Mutations in an antibody Fv against a cytosolic protein from Caldalkalibacillus thermarum

Target sequence: MGWRDFLSNRVETSDTHPNENLKTRYYKTTQQQAMRFLKDLIEQDSRLRLLSYSEEHAEITAEYIKPKKAFMVISVIMVFPYRTAVDFTISTQTLWPTDWGFSRNQVQYFYRKLDGRFEFAGTGLGAQKG

Starting Fv: VH: QVQLQQPGTDLVKPGASVKLSCKASGYSFTATVVHWVKQRPGQGLEWIGNIIPKKGKVNQNEKFKNKATLTVDKSSSTAYMHLSSLTSEDSAVYYCAIIYKDPIYWGQGTTLTVSS VL: DIVMTQSQKFMSTSVGDRVSVTCKASQNIDDDVAWYQQKPGQSPKALIYSASIRASGVPDRFTGSGSGTDFTLTISDVQSEDLTEYFCEQHHSFPLTFGGGTKLEIK

This is the structural model for those sequences.
């Protein structure tokens, strides 16, 4: 369990993350379809402001305006045809050494949205579903 | 147009090391994944691993963990595979392949010969 | 490691025929299969991914089917340039693995 994630104002997902809920998630879709879906989610969310969208760099950046000021980077890399990795880095701009799980909860929120739209292919390095 | 350039051949002595290259052009190198595959006559194809240039992240077949080291040079859009402690078992064609959009693109391969 | 088995190493066929190349996985891999063509002295070329999706630029005569453990690449109306070698590949789990290959030869 990733107790450091709770005690931090920043979360970064990875294939080897000790917290299962923060491991990189893979979906049976293309880079473009995943990025467009995420862009639409961000643009329709009043808490968020889209900062950049680059298919060339496989990257989306956004800023949380509320309830906390935070910066989000989304990396969307197709590692094999129709197997796309989605990674998040979220950090809050707070004077506290922790954001009480805000960054972690936002990652999980976006993964739930992705899970609802695309077929989940697994976590980690070619990992099987759950 | 996507292009991957690999040297055609390399001849090395047992016990030496070699660094194989795969130079990419015609696309954004950082948004791709580079795979490396070994092909020996009669042995078929073996996946060595991949590297994601954007993060320098490596996923590697455990069989090759102490044999191959994957790196990238983003400024030259070149992926590298370093093979160490070469033996005759390492004589093979080594391909790089990239994932860019939907199709997978393969380099022409480097024929490595390890000979005394 | 997931073993991908192509039970027929060689298959004889004629131009104009329909031929099916089979591939069996040692465990359920859903539809996480790709098919490659490799001509002598050349690198592999992707034909099919996700078991059934034709790669861009691949003729309609190439079709893929199957899920779970049993997968098939079917070539309808075989052309002379199709008389070469075919490999299946799984990307369901690490490490990625390939079938041993099936070479199509003239009858």
């Amino acid at each position: 369990m990733g107790w450091r994630d709770f005690l931090s104002n920043r979360v970064e997902t990875s294939d080897t993350h000790p917290n299962e809920n923060l491991k990189t998630r893979y979906y049976k879709t293309t880079q473009q379809q995943a990025m467009r879906f995420l862009k639409d989610l961000i643009e329709q969310d009043s808490r968020l402001r889209l900062l950049s969208y680059s298919e060339e760099h496989a990257e989306i950046t956004a800023e949380y305006i509320k309830p906390k000021k935070a910066f989000m980077v989304i990396s969307v890399i197709m590692v094999f045809p129709y197997r796309t990795a989605v990674d998040f880095t979220i950090s809050t701009q707070t004077l506290w050494p922790t954001d009480w799980g805000f960054s972690r909860n936002q990652v999980q929120y976006f993964y739930r949205k992705l899970d609802g739209r695309f077929e989940f292919a697994g976590t980690g390095l070619g990992a099987q579903k759950g | 147009q996507v292009q991957l350039q690999q040297p055609g051949t390399d001849l090395v002595k047992p016990g030496a090391s070699v660094k194989l290259s795969c130079k990419a052009s015609g696309y954004s190198f950082t948004a791709t994944v580079v795979h490396w595959v070994k092909q020996r006559p009669g042995q078929g194809l073996e996946w060595i691993g991949n590297i994601i240039p954007k993060k320098g992240k490596v996923n590697q077949n455990e069989k090759f963990k102490n044999k191959a080291t994957l790196t990238v040079d983003k400024s030259s859009s070149t992926a590298y595979m370093h093979l160490s402690s070469l033996t005759s078992e390492d004589s093979a064609v080594y391909y790089c392949a990239i994932i860019y959009k939907d199709p997978i693109y393969w380099g022409q391969g480097t024929t490595l010969t390890v000979s005394s | 490691d997931i073993v991908m088995t192509q039970s027929q190493k060689f298959m004889s066929t004629s131009v104009g025929d329909r031929v099916s190349v089979t591939c069996k996985a040692s465990q359920n891999i859903d539809d996480d299969v790709a098919w490659y063509q490799q001509k002598p002295g050349q690198s592999p070329k992707a034909l099919i991914y996700s078991a059934s999706i034709r790669a861009s630029g691949v003729p309609d005569r190439f079709t893929g089917s199957g899920s779970g453990t049993d997968f098939t690449l079917t070539i309808s109306d075989v052309q002379s340039e199709d008389l070469t070698e075919y490999f299946c590949e799984q990307h369901h789990s690490f490490p990625l693995t390939f079938g041993g290959g099936t070479k199509l030869e003239i009858k």

The site centers on a target strand carrying Ile77, Val79 and Phe80, followed by a loop with Pro81 and Tyr82. The antibody's heavy chain (HC) also meets Asp15, Glu56, His57 and Glu59, while its light chain (LC) faces the basic Lys28 and Arg83. Residues marked HC or LC belong to the antibody, and unmarked ones to the target. Numbering is sequential along each chain and follows no antibody scheme. All structures are models, and the binding outcomes drawn from them are predictions, not measurements.

1. HC Ile52Phe/HC Lys57Leu is predicted to strengthen binding relative to the starting Fv. HC Ile52 only grazes Ile77 and Val79, whereas the larger phenyl ring packs against both, plausibly covering this hydrophobic patch better. HC Leu57 stays against Asp15 but gives up the lysine's salt bridge. The pair becomes the current lead, with the share of each mutation unresolved.

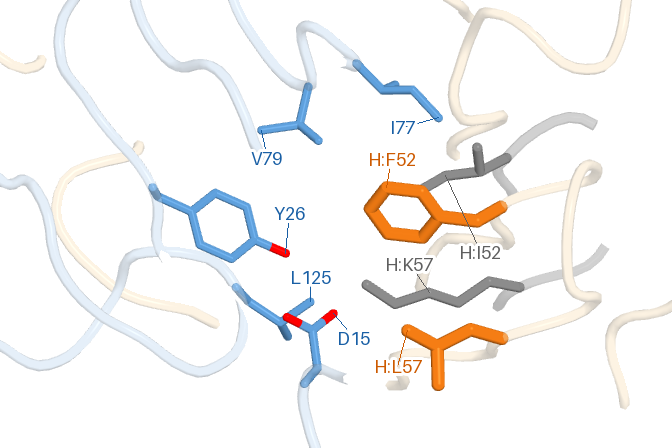
HC Ile52Phe/HC Lys57Leu near Asp15, Ile77 and Val79, with old side chains in gray, new ones in orange and target residues in blue. Only one of the repeated predictions is pictured each time, with dashes for its possible hydrogen bonds; the discussion ignores those that don't recur across predictions.

2. HC Lys54Arg is predicted to stabilize the complex further. The lysine forms a salt bridge with Glu59 and rests on Ser75. Arginine instead hydrogen-bonds to Ser75 and to the backbone of His57 and Ala58. Its broad guanidinium group can serve several acceptors at once, which probably outweighs the lost ion pair. The mutation is carried forward.

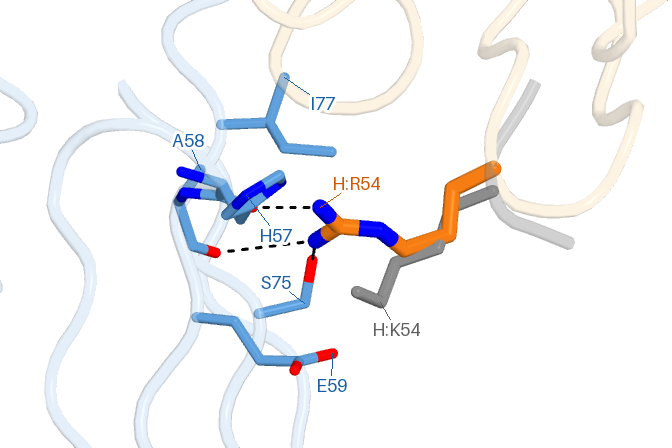
HC Lys54Arg with His57, Ala58, Glu59 and Ser75.

3. HC Ser28Pro/LC Phe94Leu/LC Leu96Ala is predicted to strengthen binding. HC Pro28 keeps the packing on Glu56 and His57 without the serine's hydrogen bond. LC residue 94 shifts from Leu125 to Phe80, which the small LC Ala96 still touches, so trimming these side chains may seat the Phe80 ring better. Elsewhere, HC Lys55 trades Glu12 for Asp87, and HC Tyr100 gains a hydrogen bond to the Glu56 backbone. All three mutations join the current lead.

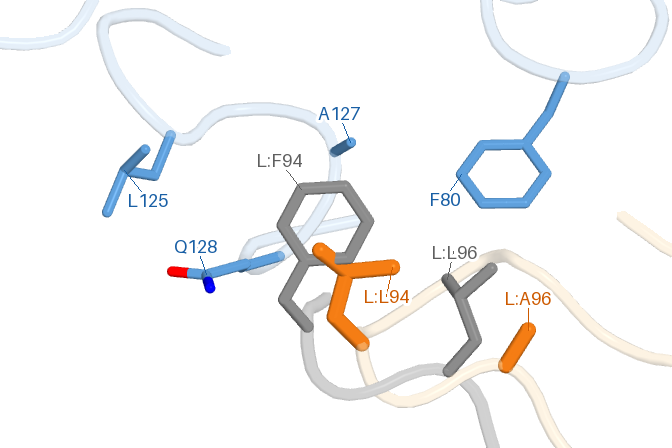
LC Phe94Leu/LC Leu96Ala around Phe80 and Leu125.

4. HC Phe52Ile/LC Asp32Ile/LC Tyr49Trp is predicted to weaken binding and is discarded. Restoring HC Ile52 loosens the contact with Ile77 and Val79. LC Asp32 pairs with both Lys28 and Arg83, while isoleucine there finds no lasting partner. LC Trp49 lies on Pro81 and Tyr82 as the tyrosine does. The lost packing and lost charge pairing are both plausible causes.

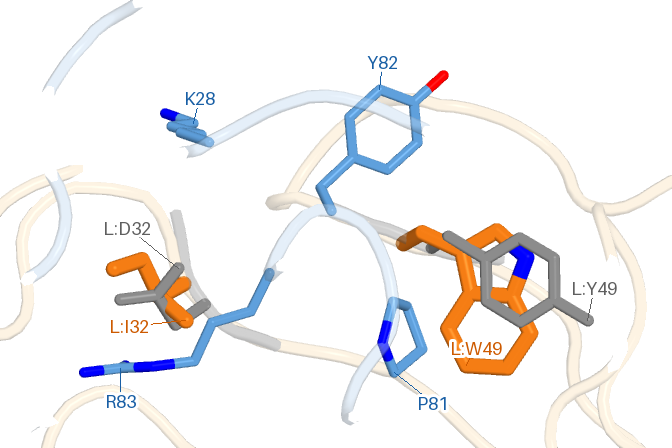
LC Tyr49Trp/LC Asp32Ile beside Lys28, Pro81, Tyr82 and Arg83.

5. HC Arg54Trp/HC Leu57Arg/LC Ser93Ala is predicted to destabilize the complex severely. Tryptophan loses the hydrogen bonds of HC Arg54 and merely brushes Glu59. HC Arg57 forms salt bridges with Asp15 and Asp87, but HC Lys55 loses Asp87, so the new charge partly displaces an existing one. LC residue 93 has no stable target contact in either form. The current lead stands.

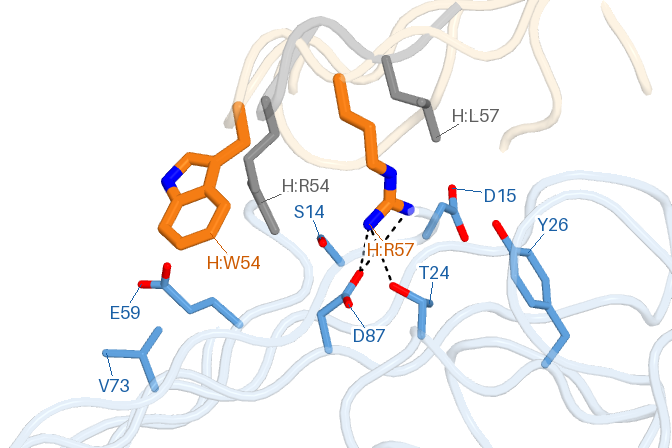
HC Arg54Trp/HC Leu57Arg near Asp15, Glu59 and Asp87.

6. For HC Ala31Ser/HC Lys101Gln/LC Leu94Ile, the prediction is stronger binding. HC Ser31 preserves the alanine's packing on His57 and adds a hydrogen bond to the Glu56 backbone with little extra bulk. LC Ile94 keeps Phe80 and also reaches Leu125 and Gly126. HC residue 101 hardly touches Met78 before or after. The added contacts offer a likely explanation, though no mutation is tested alone, and this variant becomes the current lead.

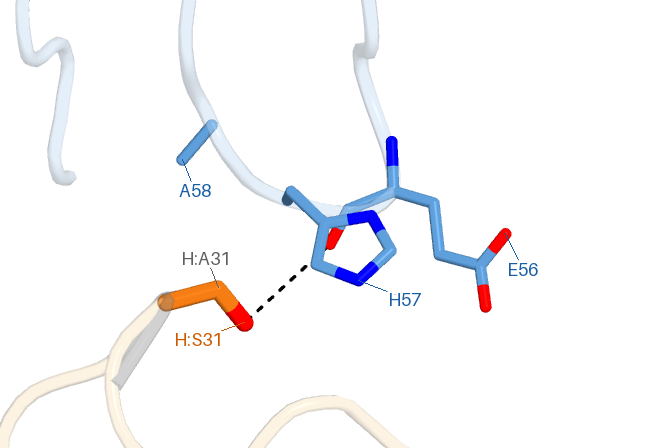
HC Ala31Ser next to Glu56, His57 and Ala58.

7. HC Leu57Lys is predicted to weaken binding. Like the leucine, the restored lysine packs on Asp15, and it adds a salt bridge there. However, HC Lys55 loses both Asp15 and Asp87 and turns to Glu12. The neighboring lysines appear to compete for one acidic patch, as HC Arg57 and HC Lys55 may in variant 5. Leucine is retained.

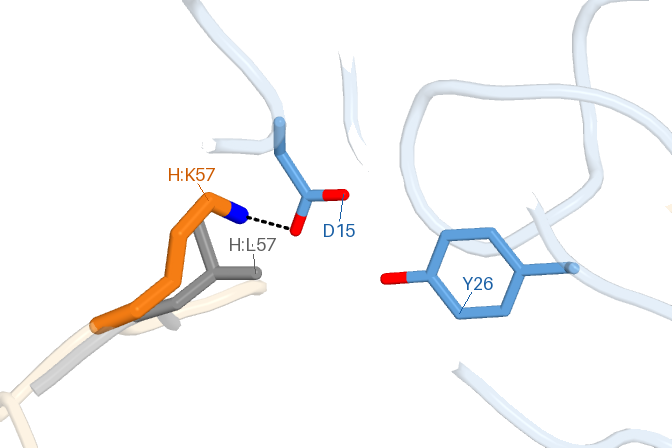
HC Leu57Lys with Asp15 and Tyr26.

8. HC His35Leu/HC Phe52Leu/HC Lys55Asn is predicted to destabilize the complex greatly and is rejected. The model cannot place this Fv reliably, so its new contacts are unknown. In the current lead, HC His35 hydrogen-bonds to the Val79 backbone and packs on Val79 and Phe80, HC Phe52 covers Ile77 and Val79, and HC Lys55 pairs with Asp15 and Asp87. The variant removes a hydrogen-bonding group, an aromatic surface and a charge together.

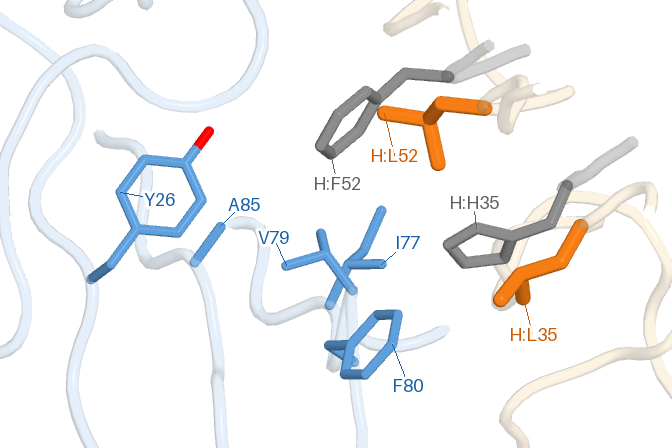
HC Phe52Leu/HC His35Leu near Ile77, Val79 and Phe80.

9. Much weaker binding is predicted for HC Ser31Asn/LC His91Met, which is also set aside. Here too the binding geometry is too uncertain to read. Asparagine may be too large for the place HC Ser31 occupies against Glu56 and His57. LC His91 packs on Phe80 and Pro81 and hydrogen-bonds to the Pro81 backbone, a polar role that a methionine side chain is poorly equipped to fill.

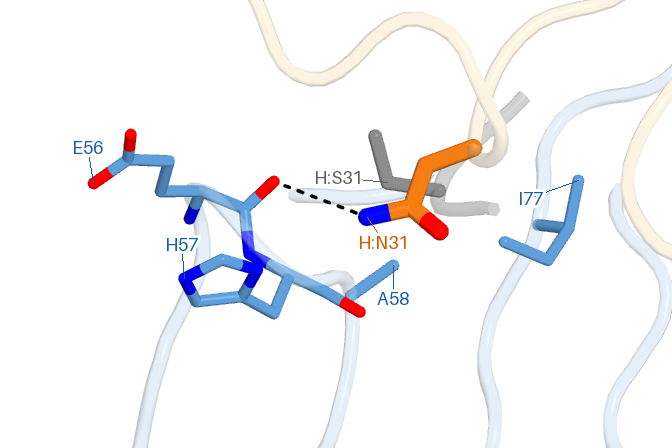
HC Ser31Asn beside Glu56, His57 and Ala58.

10. LC Tyr49Met is predicted to leave binding essentially unchanged. Methionine packs on Pro81 as tyrosine does, suggesting that this framework position needs nonpolar surface more than an aromatic ring. The hydrogen bond from HC Ser31 to the Glu56 backbone disappears without evident net cost. The current lead keeps its tyrosine.

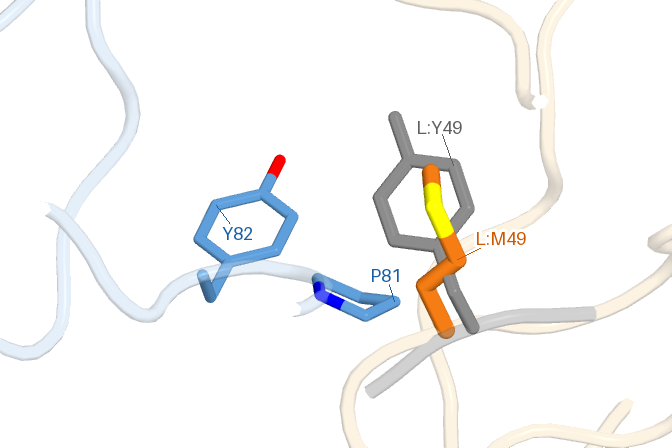
LC Tyr49Met with Pro81 and Tyr82.

11. HC Phe52Asp/HC Ile99Leu/LC Ser50Glu is predicted to weaken binding sharply and is dropped. HC Asp52 scarcely reaches Ile77 and puts a charge where the phenyl ring covers nonpolar side chains. Nearby, HC Arg54 loses Ala58 and Ile77. HC Leu99 adds Met78 to its contacts with Phe80 and Pro81. LC Glu50, replacing a serine on the fringe of the interface, pairs with Lys28 and packs on Tyr82. These additions apparently cannot offset the losses around Ile77.

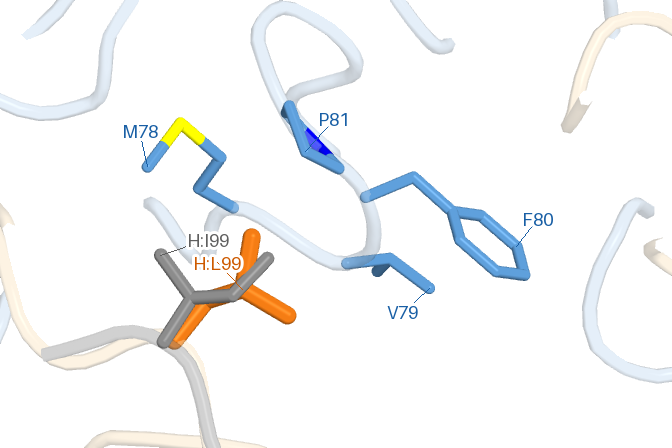
HC Ile99Leu against Met78, Val79, Phe80 and Pro81.

12. HC Arg54His alone is predicted to cause a large loss of complex stability. Histidine makes only glancing contact with Ser75 and Ile77, and the hydrogen bonds to His57, Ala58 and Ser75 vanish. HC Ser31 also loses its bond to Glu56, and HC Lys55 its bridge to Asp15. Read with the lysine and tryptophan variants, this suggests a need for both the reach and the multiple donors of arginine, which is kept.

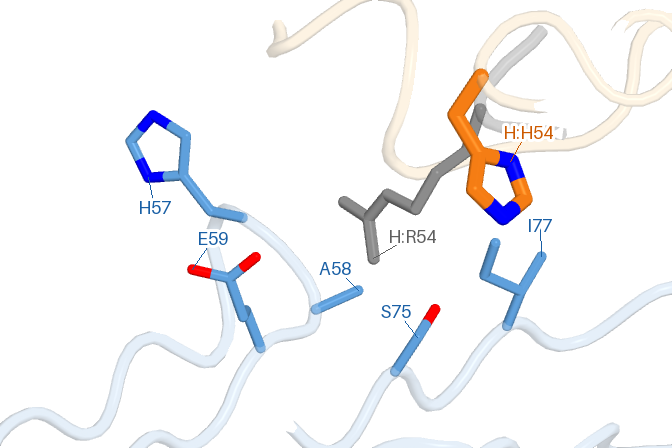
HC Arg54His with His57, Ala58, Ser75 and Ile77.

13. With HC Phe52Lys/HC Ile99Met/LC Ser50Gly, predicted binding weakens substantially, and the current lead is unchanged. HC Lys52 leaves Ile77 and Val79 to pair with Asp15 and hydrogen-bond to Tyr26, while HC Lys55 loses Asp15. HC Met99 keeps Phe80 and Pro81 and adds Met78, and LC Gly50 falls out of contact. As in variant 11, uncovering the hydrophobic patch is a likely cost, though it is not isolated.

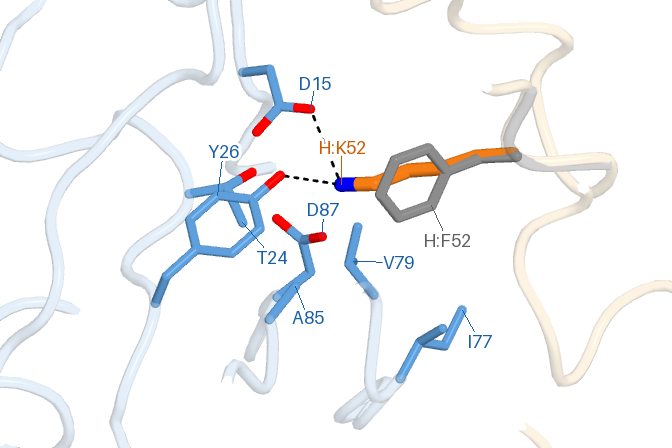
HC Phe52Lys among Asp15, Tyr26, Ile77 and Val79.

14. HC Ser31Ile/LC Asp31Gln/LC Ala96Tyr is predicted to destabilize the complex markedly and is not adopted. HC Ile31 packs on His57 and Ala58 but lacks the serine's hydrogen bond. Neutral LC Gln31 forfeits the salt bridge to Lys28. LC Tyr96 touches Phe80, as the much smaller alanine already does. HC Pro28, HC His35 and HC Arg54 all lose some packing, which may reflect crowding by the larger side chains.

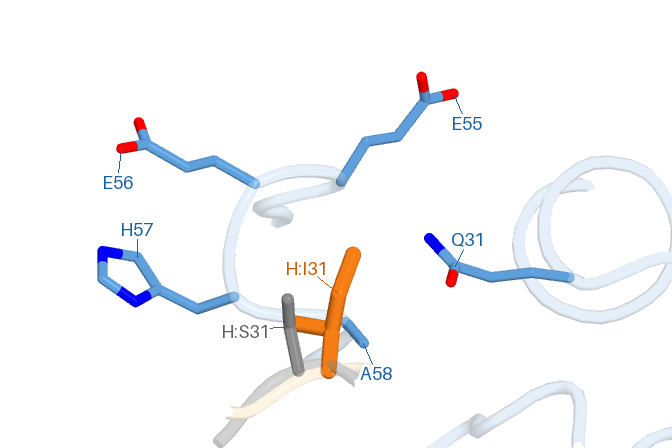
HC Ser31Ile near Glu56, His57 and Ala58.

15. The combination HC Ser31Phe/HC Gln101Arg/LC Asp30Val is predicted to weaken binding considerably. HC Phe31 retains His57 but not the bond to Glu56, and HC Arg54 loses its hold on the His57 and Ala58 backbone, perhaps displaced by the ring. HC Arg101 gains a salt bridge to Glu55 where glutamine contributes little contact. LC Val30 removes a like-charge approach to Glu119, but also a salt bridge to Lys129. None of these mutations is kept.

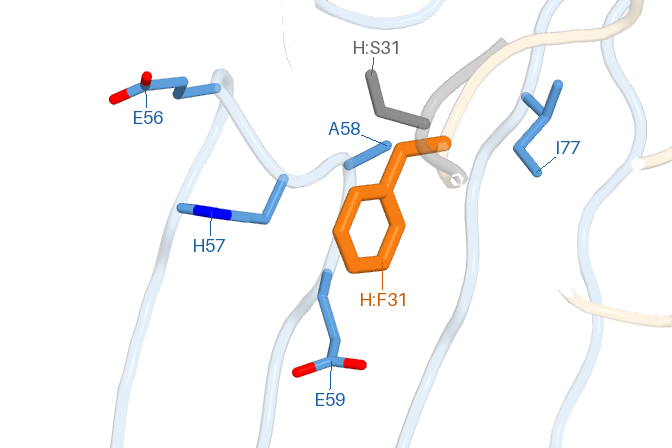
HC Ser31Phe with Glu56, His57, Ala58 and Ile77.

16. HC Ser31Arg/HC Tyr100Ala/LC Ser50Arg is predicted to destabilize the complex strongly, leaving the current lead in place. HC Arg31 packs on Glu56 and His57 and hydrogen-bonds to the backbone of Glu55 instead of Glu56. HC Ala100 cannot make the tyrosine's bond to the Glu56 backbone, so both residues release that anchor. LC Arg50 gains Glu119 and Tyr82 but lies against the similarly charged Lys28. The new salt bridge evidently does not compensate.

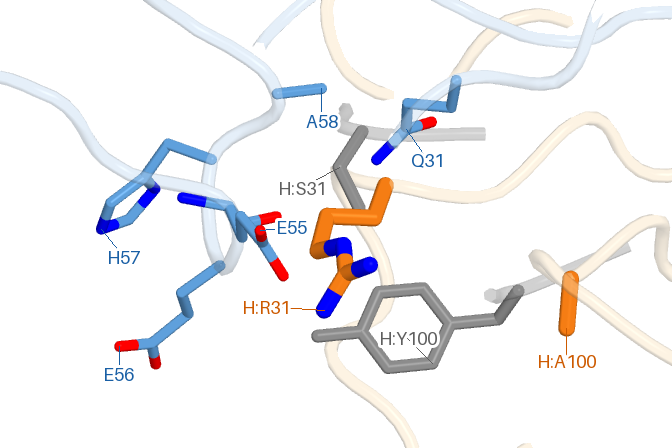
HC Ser31Arg/HC Tyr100Ala around Glu55, Glu56 and His57.

The best design overall is variant 6, which has a confidently modeled interface and is predicted to bind much more strongly than the starting Fv. It carries HC Ser28Pro/HC Ala31Ser/HC Ile52Phe/HC Lys54Arg/HC Lys57Leu/HC Lys101Gln/LC Phe94Ile/LC Leu96Ala.

Final Fv: VH: QVQLQQPGTDLVKPGASVKLSCKASGYPFTSTVVHWVKQRPGQGLEWIGNIFPRKGLVNQNEKFKNKATLTVDKSSSTAYMHLSSLTSEDSAVYYCAIIYQDPIYWGQGTTLTVSS VL: DIVMTQSQKFMSTSVGDRVSVTCKASQNIDDDVAWYQQKPGQSPKALIYSASIRASGVPDRFTGSGSGTDFTLTISDVQSEDLTEYFCEQHHSIPATFGGGTKLEIK

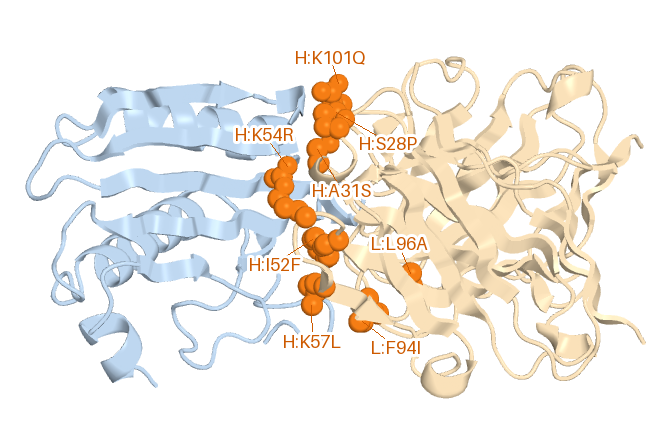
The whole final complex, with the target in pale blue, the Fv in pale orange and side chains that differ from the start as orange spheres.

Against this target, the predictions favor a close-fitting hydrophobic center held by well-placed polar groups. Ile77 and Val79 are best covered by an aromatic ring at HC 52. Phe80 and Pro81 are enclosed by HC Trp47, HC Ile99, LC Ile94 and the small LC Ala96, together with HC His35 and LC His91, which also hydrogen-bond to the target backbone. LC 49 accepts tyrosine or methionine.

Around this center, the clearest preferences, each supported by single mutations, are arginine at HC 54 for Ser75 and the His57 and Ala58 backbone, and leucine over lysine at HC 57, leaving Asp15 and Asp87 to HC Lys55. Combined mutations suggest, less firmly, keeping a small residue such as serine at HC 31 and tyrosine at HC 100 beside Glu56, and aspartates at LC 31 and LC 32 facing Lys28 and Arg83. The models disfavor charge at HC 52, rings at HC 54, bulk at HC 31, and new salt bridges that displace existing packing or polar contacts.